Variants of a minibinder against a Pseudomonadaceae YheU family protein

Target, the YheU family protein: MLIPHTLLDPEIFQRMLEDFVTRDGTDNGYDATLEQRVERLRRLIERGEVLIVFHPETGDTSLSHRRDVPPELLREASDD

Starting binder, 73 residues: SKQEREERILKNLTILVNAITKEKNPSKKIIRFAQFVLGALIRLRNTTKDKRIKKILKPLIIKLKAWLKIFLQ

Predicted complex (target, then binder):
Amino acid sequence: MLIPHTLLDPEIFQRMLEDFVTRDGTDNGYDATLEQRVERLRRLIERGEVLIVFHPETGDTSLSHRRDVPPELLREASDD
Amino acid sequence: SKQEREERILKNLTILVNAITKEKNPSKKIIRFAQFVLGALIRLRNTTKDKRIKKILKPLIIKLKAWLKIFLQ
Repeated sequence: MLIPHTLLDPEIFQRMLEDFVTRDGTDNGYDATLEQRVERLRRLIERGEVLIVFHPETGDTSLSHRRDVPPELLREASDD
Repeated sequence: SKQEREERILKNLTILVNAITKEKNPSKKIIRFAQFVLGALIRLRNTTKDKRIKKILKPLIIKLKAWLKIFLQ
């Protein structure tokens, strides 16, 4: 199930993004600083290209590219 | 490790409970999402072997149940 990023306080959203970048590594570590990688991830999420996914079975949270998310989840999020 | 995974899940669930319970006029989607979050809290409480994590979960479960009672009637 998708979490709207606007549900989160900006400061908590920033810290969550930092945690994701540090643990998973981004698609571009070529010459990017932590701050640059976090900002890129933030923009992708704000544009809807990367989505925050909640997993009820485990309680875990992950990031997925929009193209990797099942269509029924995308329809549920857009109906808001 | 298994403990690191549970601590990550607890951190994220705490964030979600606090964000959800700040909503004063939640949408039906937020209410349904809150029900899934409650289920995850209860599941973690029932499966974790870490008593510290159980103690942290108790007030979160109570808080989210009380919030849900307001909007599920």

The binder meets the target mainly through its first two helices. Binder Leu13, Leu16, Phe33 and Val37 gather around Phe54 on a target strand, and the hydrophobic surface continues over the target's Met1, Ile3 and Leu7. Around it, binder Arg8, Lys11, Lys22 and Lys29 form salt bridges with target Asp60, Asp19, Asp9 and Asp80, respectively. Every structure here is a prediction, and all binding outcomes are inferred from those models without any measurement. Each mutant is made from the best design so far, called the working design, and compared with it.

K29Y, in helix 2, raises predicted affinity by a large margin. The lysine lies against target Asp79 and Asp80, pairing with the latter and hydrogen bonding to the Glu76 backbone. Tyrosine instead settles among target Met1, Pro4, Glu76 and Ala77 and hydrogen bonds to the Leu2 backbone. Binder Arg43 also gains a bond to the backbone of target Glu57. A ring that spans both ends of the target chain probably offers more than a flexible ion pair at its tip. K29Y is carried forward.

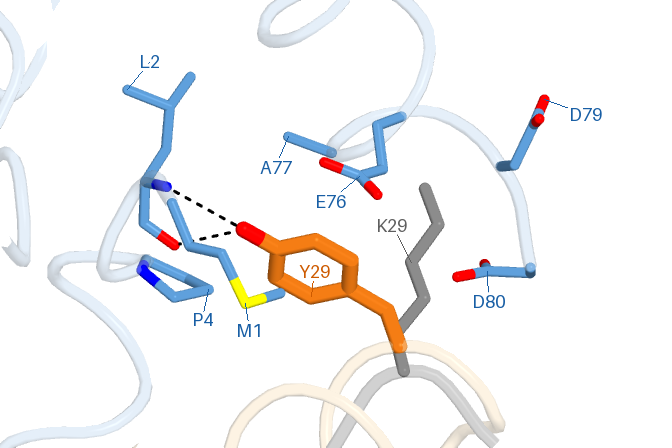
K29Y, with the old side chain in gray, the new one in orange, and target residues including Met1, Leu2, Pro4, Glu76 and Asp80 in blue. These views use one predicted model apiece and draw its polar contacts as dashes; the description keeps to bonds found in a majority of the models.

With L13Y, in helix 1, the modelled interface deteriorates sharply. Leucine rests against target Phe54. Tyrosine keeps that contact, reaches target Gly59 and hydrogen bonds to the Pro56 backbone, while binder residues 27 to 29 gain bonds to target Asp80. However, binder Val37 leaves target Phe54, and binder Ile9 and Arg43 lose their contacts with target Asp60 and Glu57. The larger ring seems to disturb the fit of its neighbours, and Leu13 stays.

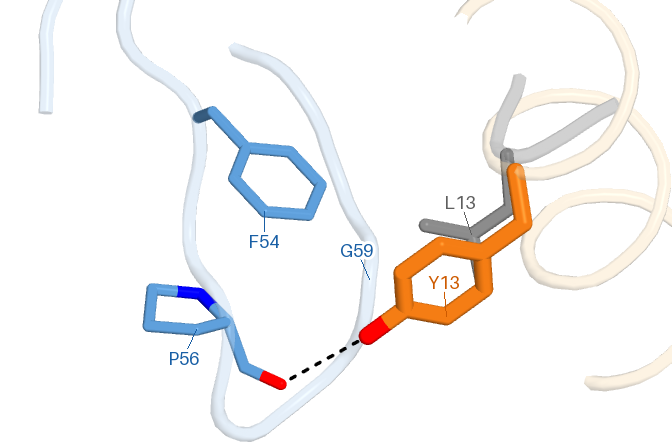
L13Y beside target Phe54, Pro56 and Gly59.

W67Y leaves predicted affinity about where it is. The position lies in helix 3, and neither aromatic side chain makes a lasting contact with the target, which fits the neutral result. Binder Arg32 picks up a contact with target Met1, to no evident benefit. The working design keeps Trp67.

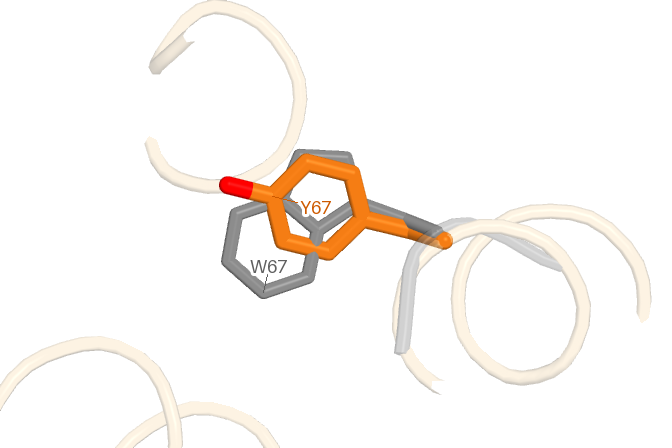
W67Y, with no target residue near enough to be drawn.

F71A, also in helix 3, outperforms the working design in silico. Neither phenylalanine nor alanine engages the target steadily. The gain elsewhere, binder Arg32 against target Met1, also appears in the neutral W67Y mutant, so the contacts do not explain the improvement. F71A joins K29Y in the working design.

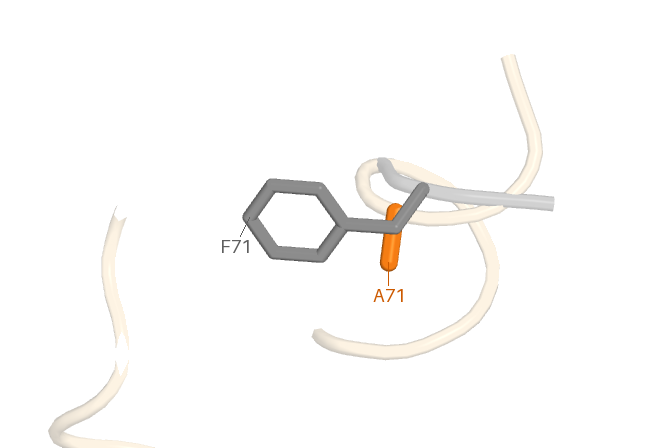
F71A, with no target residue within drawing range.

I9H is predicted to bind much more weakly. From helix 1, isoleucine covers target Gly59 and Asp60. Histidine retains both and adds target Thr58, including a hydrogen bond to its backbone. One plausible reading is that this strand surface suits an aliphatic side chain, and that the new bond cannot repay the cost of stripping water from a polar ring. Ile9 is retained.

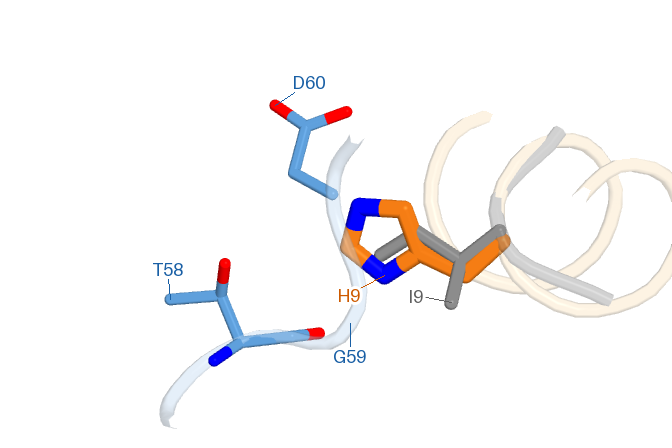
I9H next to target Thr58, Gly59 and Asp60.

Y29V is expected to reduce affinity greatly. Valine touches only target Asp79, giving up the tyrosine's contacts with Met1, Pro4, Glu76 and Ala77 and its bond to the Leu2 backbone. Nearby, binder Arg32 leaves target Met1 and trades its salt bridge with Glu76 for a backbone hydrogen bond. Hydrophobic character alone appears insufficient here, since valine has neither the reach of the ring nor its hydroxyl. Tyr29 stays.

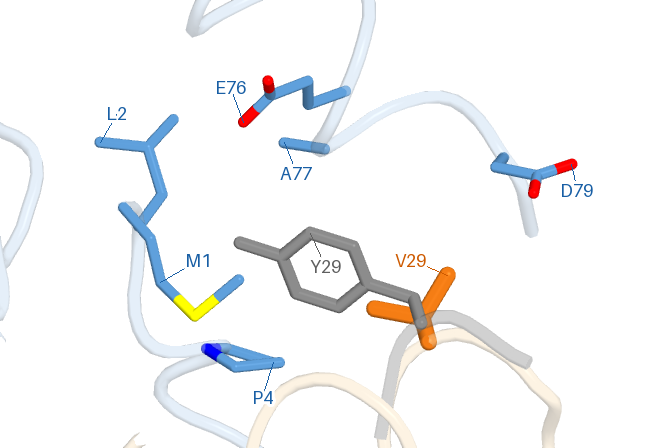
Y29V among target Met1, Leu2, Pro4, Glu76, Ala77 and Asp79.

The double mutant A19F/F33N underperforms severely in silico. In the working design, Ala19 of helix 1 touches target Leu7, and Phe33 of helix 2 lies across target Met1, Ile3, Leu7 and Phe54. The mutant cannot be placed reliably on the target, so its contacts are unknown. Crowding at position 19 or a polar amide in the hydrophobic centre could each be responsible, and this pair cannot separate them. Neither mutation is kept.

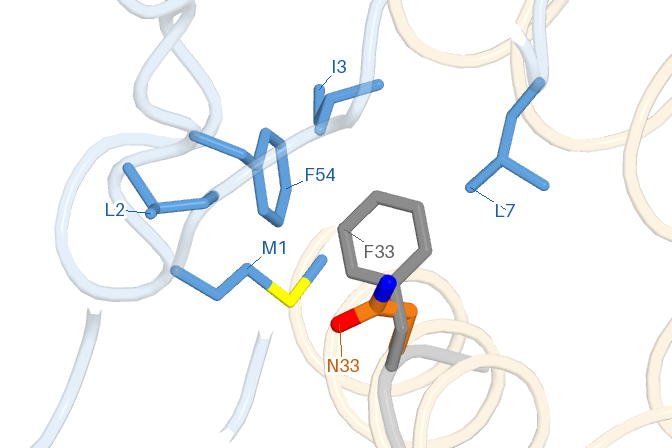
F33N from the A19F/F33N mutant, with target Met1, Leu2, Ile3, Leu7 and Phe54.

Predicted affinity is far lower for L16P. The leucine contacts target Ile3 and Phe54, whereas the proline mutant yields no trustworthy model of the complex. Proline lacks the backbone amide hydrogen that a helix relies on, so it probably distorts helix 1 as well as removing a central hydrophobic side chain. The mutation is dropped.

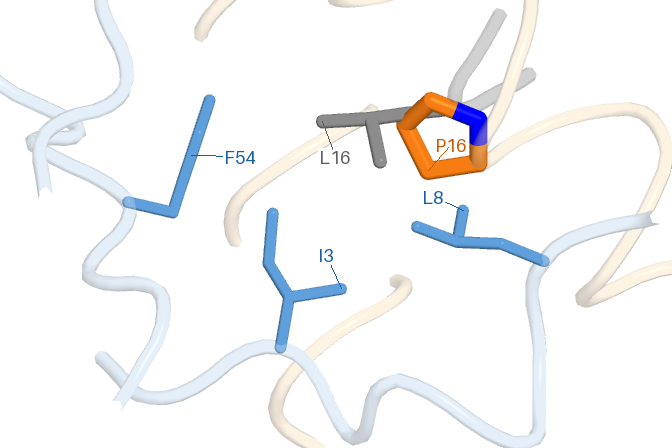
L16P with target Ile3, Leu8 and Phe54.

F33L improves the modelled interface. Leucine keeps the phenylalanine's contacts with target Met1 and Phe54 but no longer reaches Ile3 or Leu7. Other contacts form: binder Asn12 with target Thr61, binder Tyr29 with target Leu2, and binder Ile30 with target Leu7. A smaller side chain that is still hydrophobic may let both helices seat more closely. F33L is carried forward with K29Y and F71A.

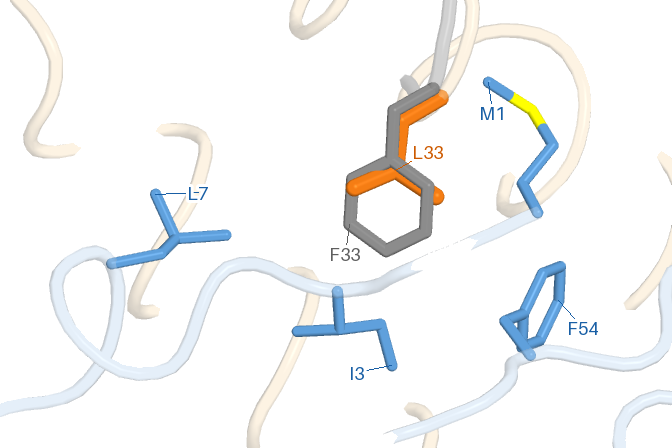
F33L among target Met1, Ile3, Leu7 and Phe54.

A19Y brings a large fall in predicted affinity. Where alanine sits against target Leu7, tyrosine extends to Leu8, Asp9 and Ile12, and binder Ile30 loses its own contact with target Leu7. The ring touches more of the target but likely wedges the surfaces apart. This suggests that bulk at position 19 could also have contributed to the A19F/F33N result. Ala19 remains.

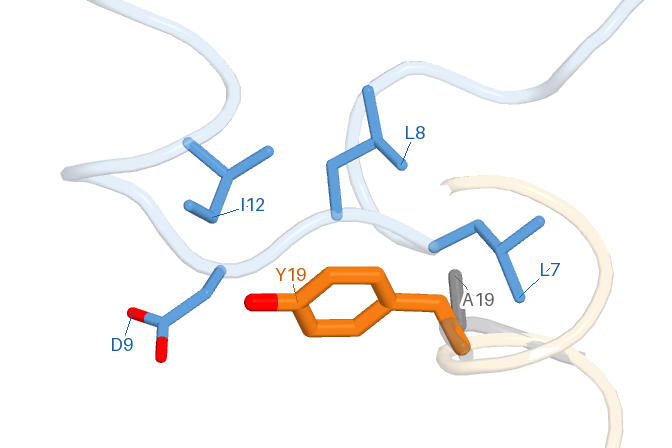
A19Y alongside target Leu7, Leu8, Asp9 and Ile12.

S27K, in the loop before helix 2, performs about as well as the working design in silico. Serine hydrogen bonds to target Asp80. Lysine still touches that residue but loses the bond and forms no salt bridge, and binder Ile30 slips off target Leu7. Target Asp80 ends the chain and may be too mobile for this bond to matter much. Ser27 is kept.

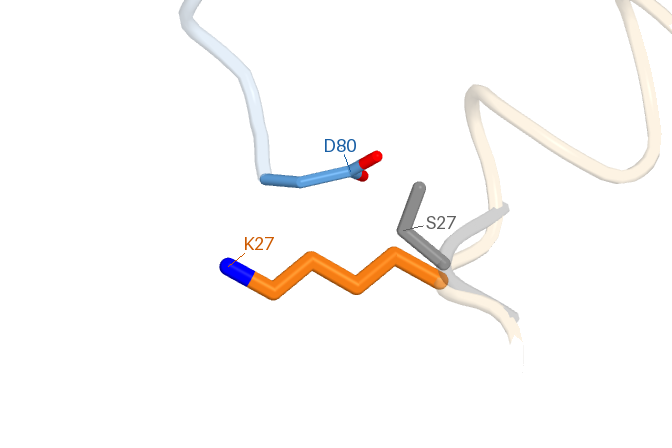
S27K near target Asp80.

K28R is expected to have little effect on affinity. At the start of helix 2, lysine and arginine both only graze target Asp80. Exchanging one long cationic side chain for another at the rim leaves the other contacts as they are, and the mutation is not adopted.

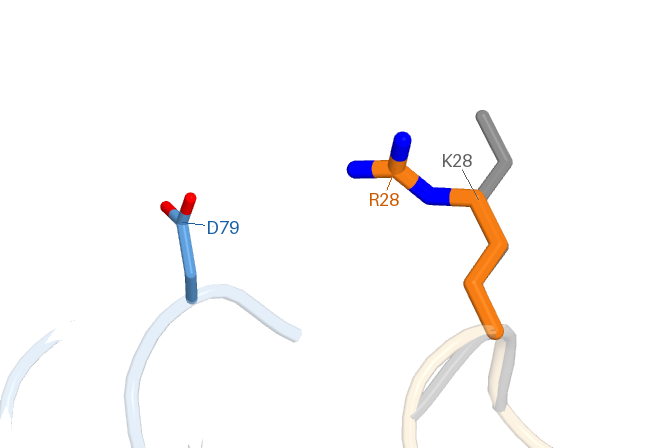
K28R shown with target Asp79.

The modelled interface holds level with E23V. Glutamate, in the loop after helix 1, leans on target Leu7. The shorter valine scarcely reaches it, and binder Ile30 also loses touch with that leucine. These peripheral contacts seem to carry little weight, and Glu23 stays.

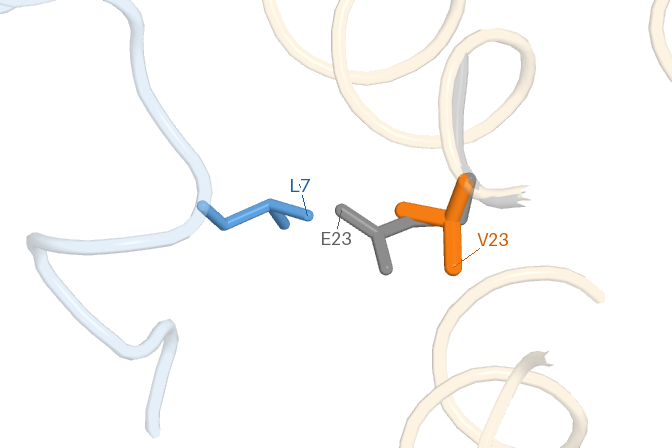
E23V beside target Leu7.

K28Y/R32K makes no appreciable difference to predicted affinity. Tyrosine at 28 gives up the lysine's faint contact with target Asp80 and finds no stable partner. One turn along helix 2, lysine at 32 touches target Met1 as arginine does, and forms a salt bridge with Glu76. An exposed ion pair may be worth little, although the two mutations could also offset each other. Neither is carried forward.

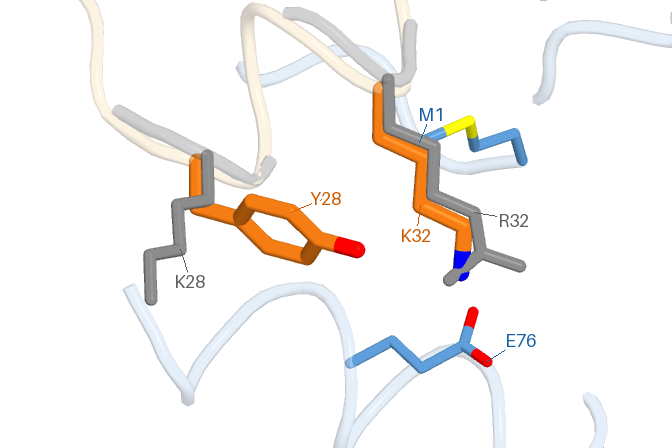
K28Y/R32K with target Met1 and Glu76.

N12E is predicted to bind about as tightly as the working design. In helix 1, the asparagine's contact with target Thr61 gives way to a salt bridge between glutamate and target Arg23. Binder Arg5 also pairs with target Asp60. The charges are complementary, but their attraction may only balance the lost contact and the cost of desolvation. Asn12 is retained.

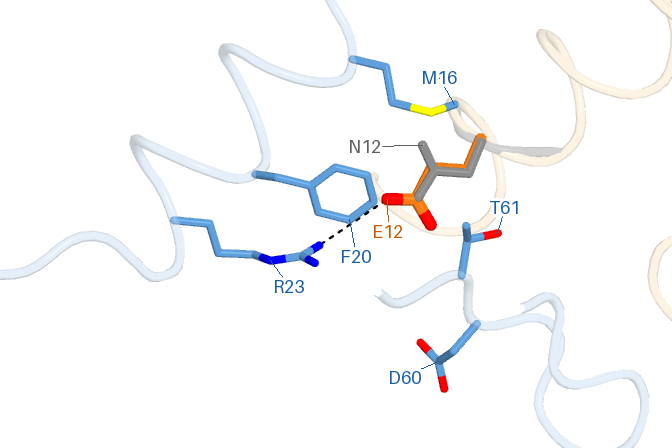
N12E among target Met16, Phe20, Arg23, Asp60 and Thr61.

L16I/F36A is expected to enhance affinity. In helix 1, isoleucine keeps the leucine's contact with target Ile3 but loses Phe54. In helix 2, alanine keeps the phenylalanine's contact with target Pro56 but loses Met1. Binder Ile30 now reaches target Pro4, while binder Arg32 leaves target Met1. As with F33L, reduced bulk may allow a better overall fit, though neither mutation is tested alone and neither can take the credit. Both enter the working design.

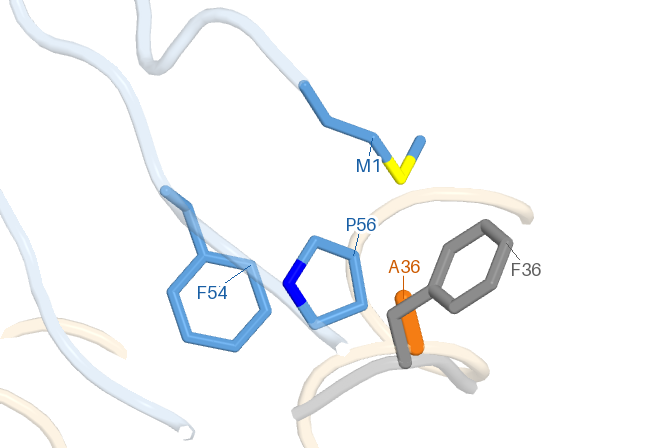
F36A from the L16I/F36A mutant, with target Met1, Phe54 and Pro56.

Predicted affinity is essentially unchanged by R32H. Arginine at this stage hydrogen bonds to the backbone of target Glu76, whereas histidine merely brushes Met1. Binder Ser27 gains a hydrogen bond to target Asp80. Either that compensates or the arginine's bond contributes little. Arg32 stays.

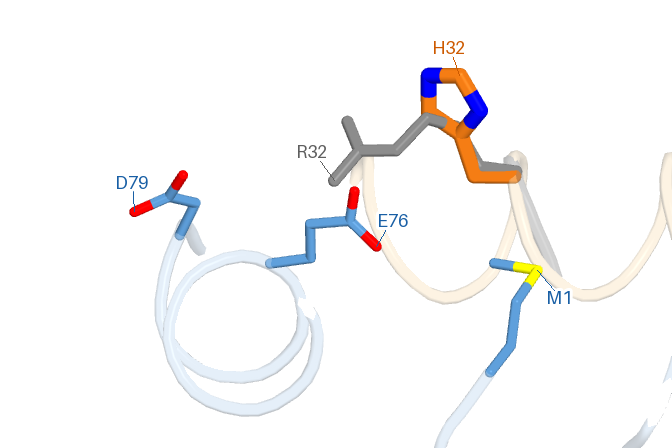
R32H near target Met1, Glu76 and Asp79.

N12D is on a par with the working design in silico. Aspartate preserves the asparagine's contact with target Thr61 and adds a salt bridge to Arg23. Binder Arg5 pairs with target Asp60 and the backbone of binder Lys28 bonds to target Asp80, while binder Ile15 loses target Met16. As with glutamate, extra charge pairing at this edge appears to bring no net gain, and Asn12 is kept.

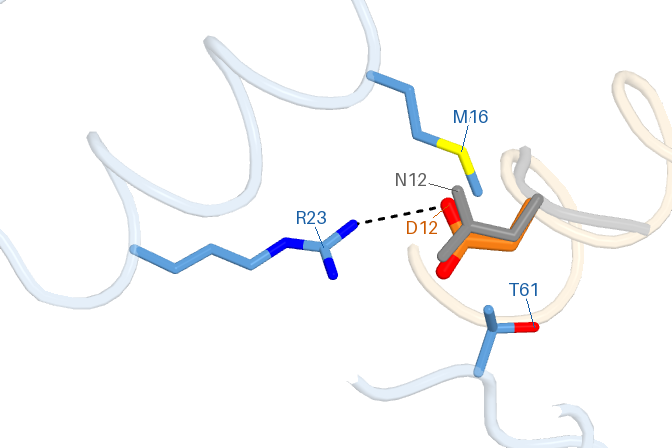
N12D with target Met16, Arg23 and Thr61.

The best design overall is L16I/K29Y/F33L/F36A/F71A, and it is predicted to bind far more tightly than the starting binder.

Its sequence: SKQEREERILKNLTIIVNAITKEKNPSKYIIRLAQAVLGALIRLRNTTKDKRIKKILKPLIIKLKAWLKIALQ

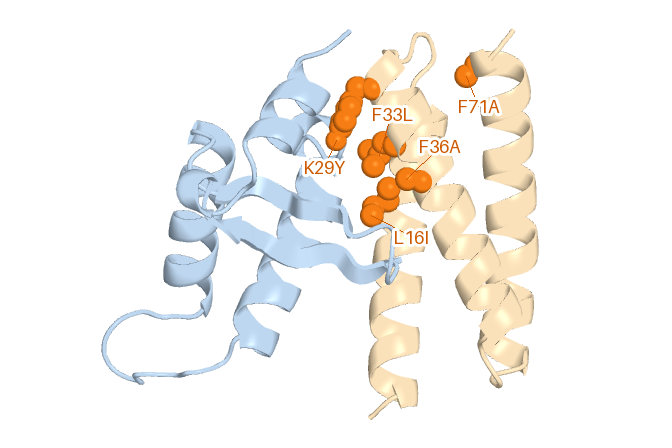
The whole final complex, with the target in pale blue, the binder in pale orange, and side chains that differ from the start as orange spheres.

Against this target, the predictions favor a closely fitted, mostly aliphatic surface over Phe54 and the N-terminal segment. Binder Leu13, Leu33 and Val37 surround target Phe54, binder Ile16 meets target Ile3, and binder Ile30 covers target Pro4 and Leu7. Isoleucine is preferred to histidine at binder position 9, over target Gly59 and Asp60. The clearest place for an aromatic ring is binder position 29, where tyrosine spans target Met1, Glu76 and Ala77 and bonds to the Leu2 backbone, doing far better in the models than lysine or valine.

Elsewhere the predictions lean toward modest size in the binder: alanine at 19, leucine over phenylalanine at 33, and alanine at 36 when paired with isoleucine at 16. Alanine at 71 is also favored, for no reason visible at the interface. They argue against tyrosine at 13 or 19, proline at 16, and the A19F/F33N combination, and are largely indifferent to the substitutions tried at 12, 23, 27, 28, 32 and 67. Added salt bridges at the rim leave predicted affinity about the same, and a new hydrogen bond does not appear to make up for a poor fit in the hydrophobic centre.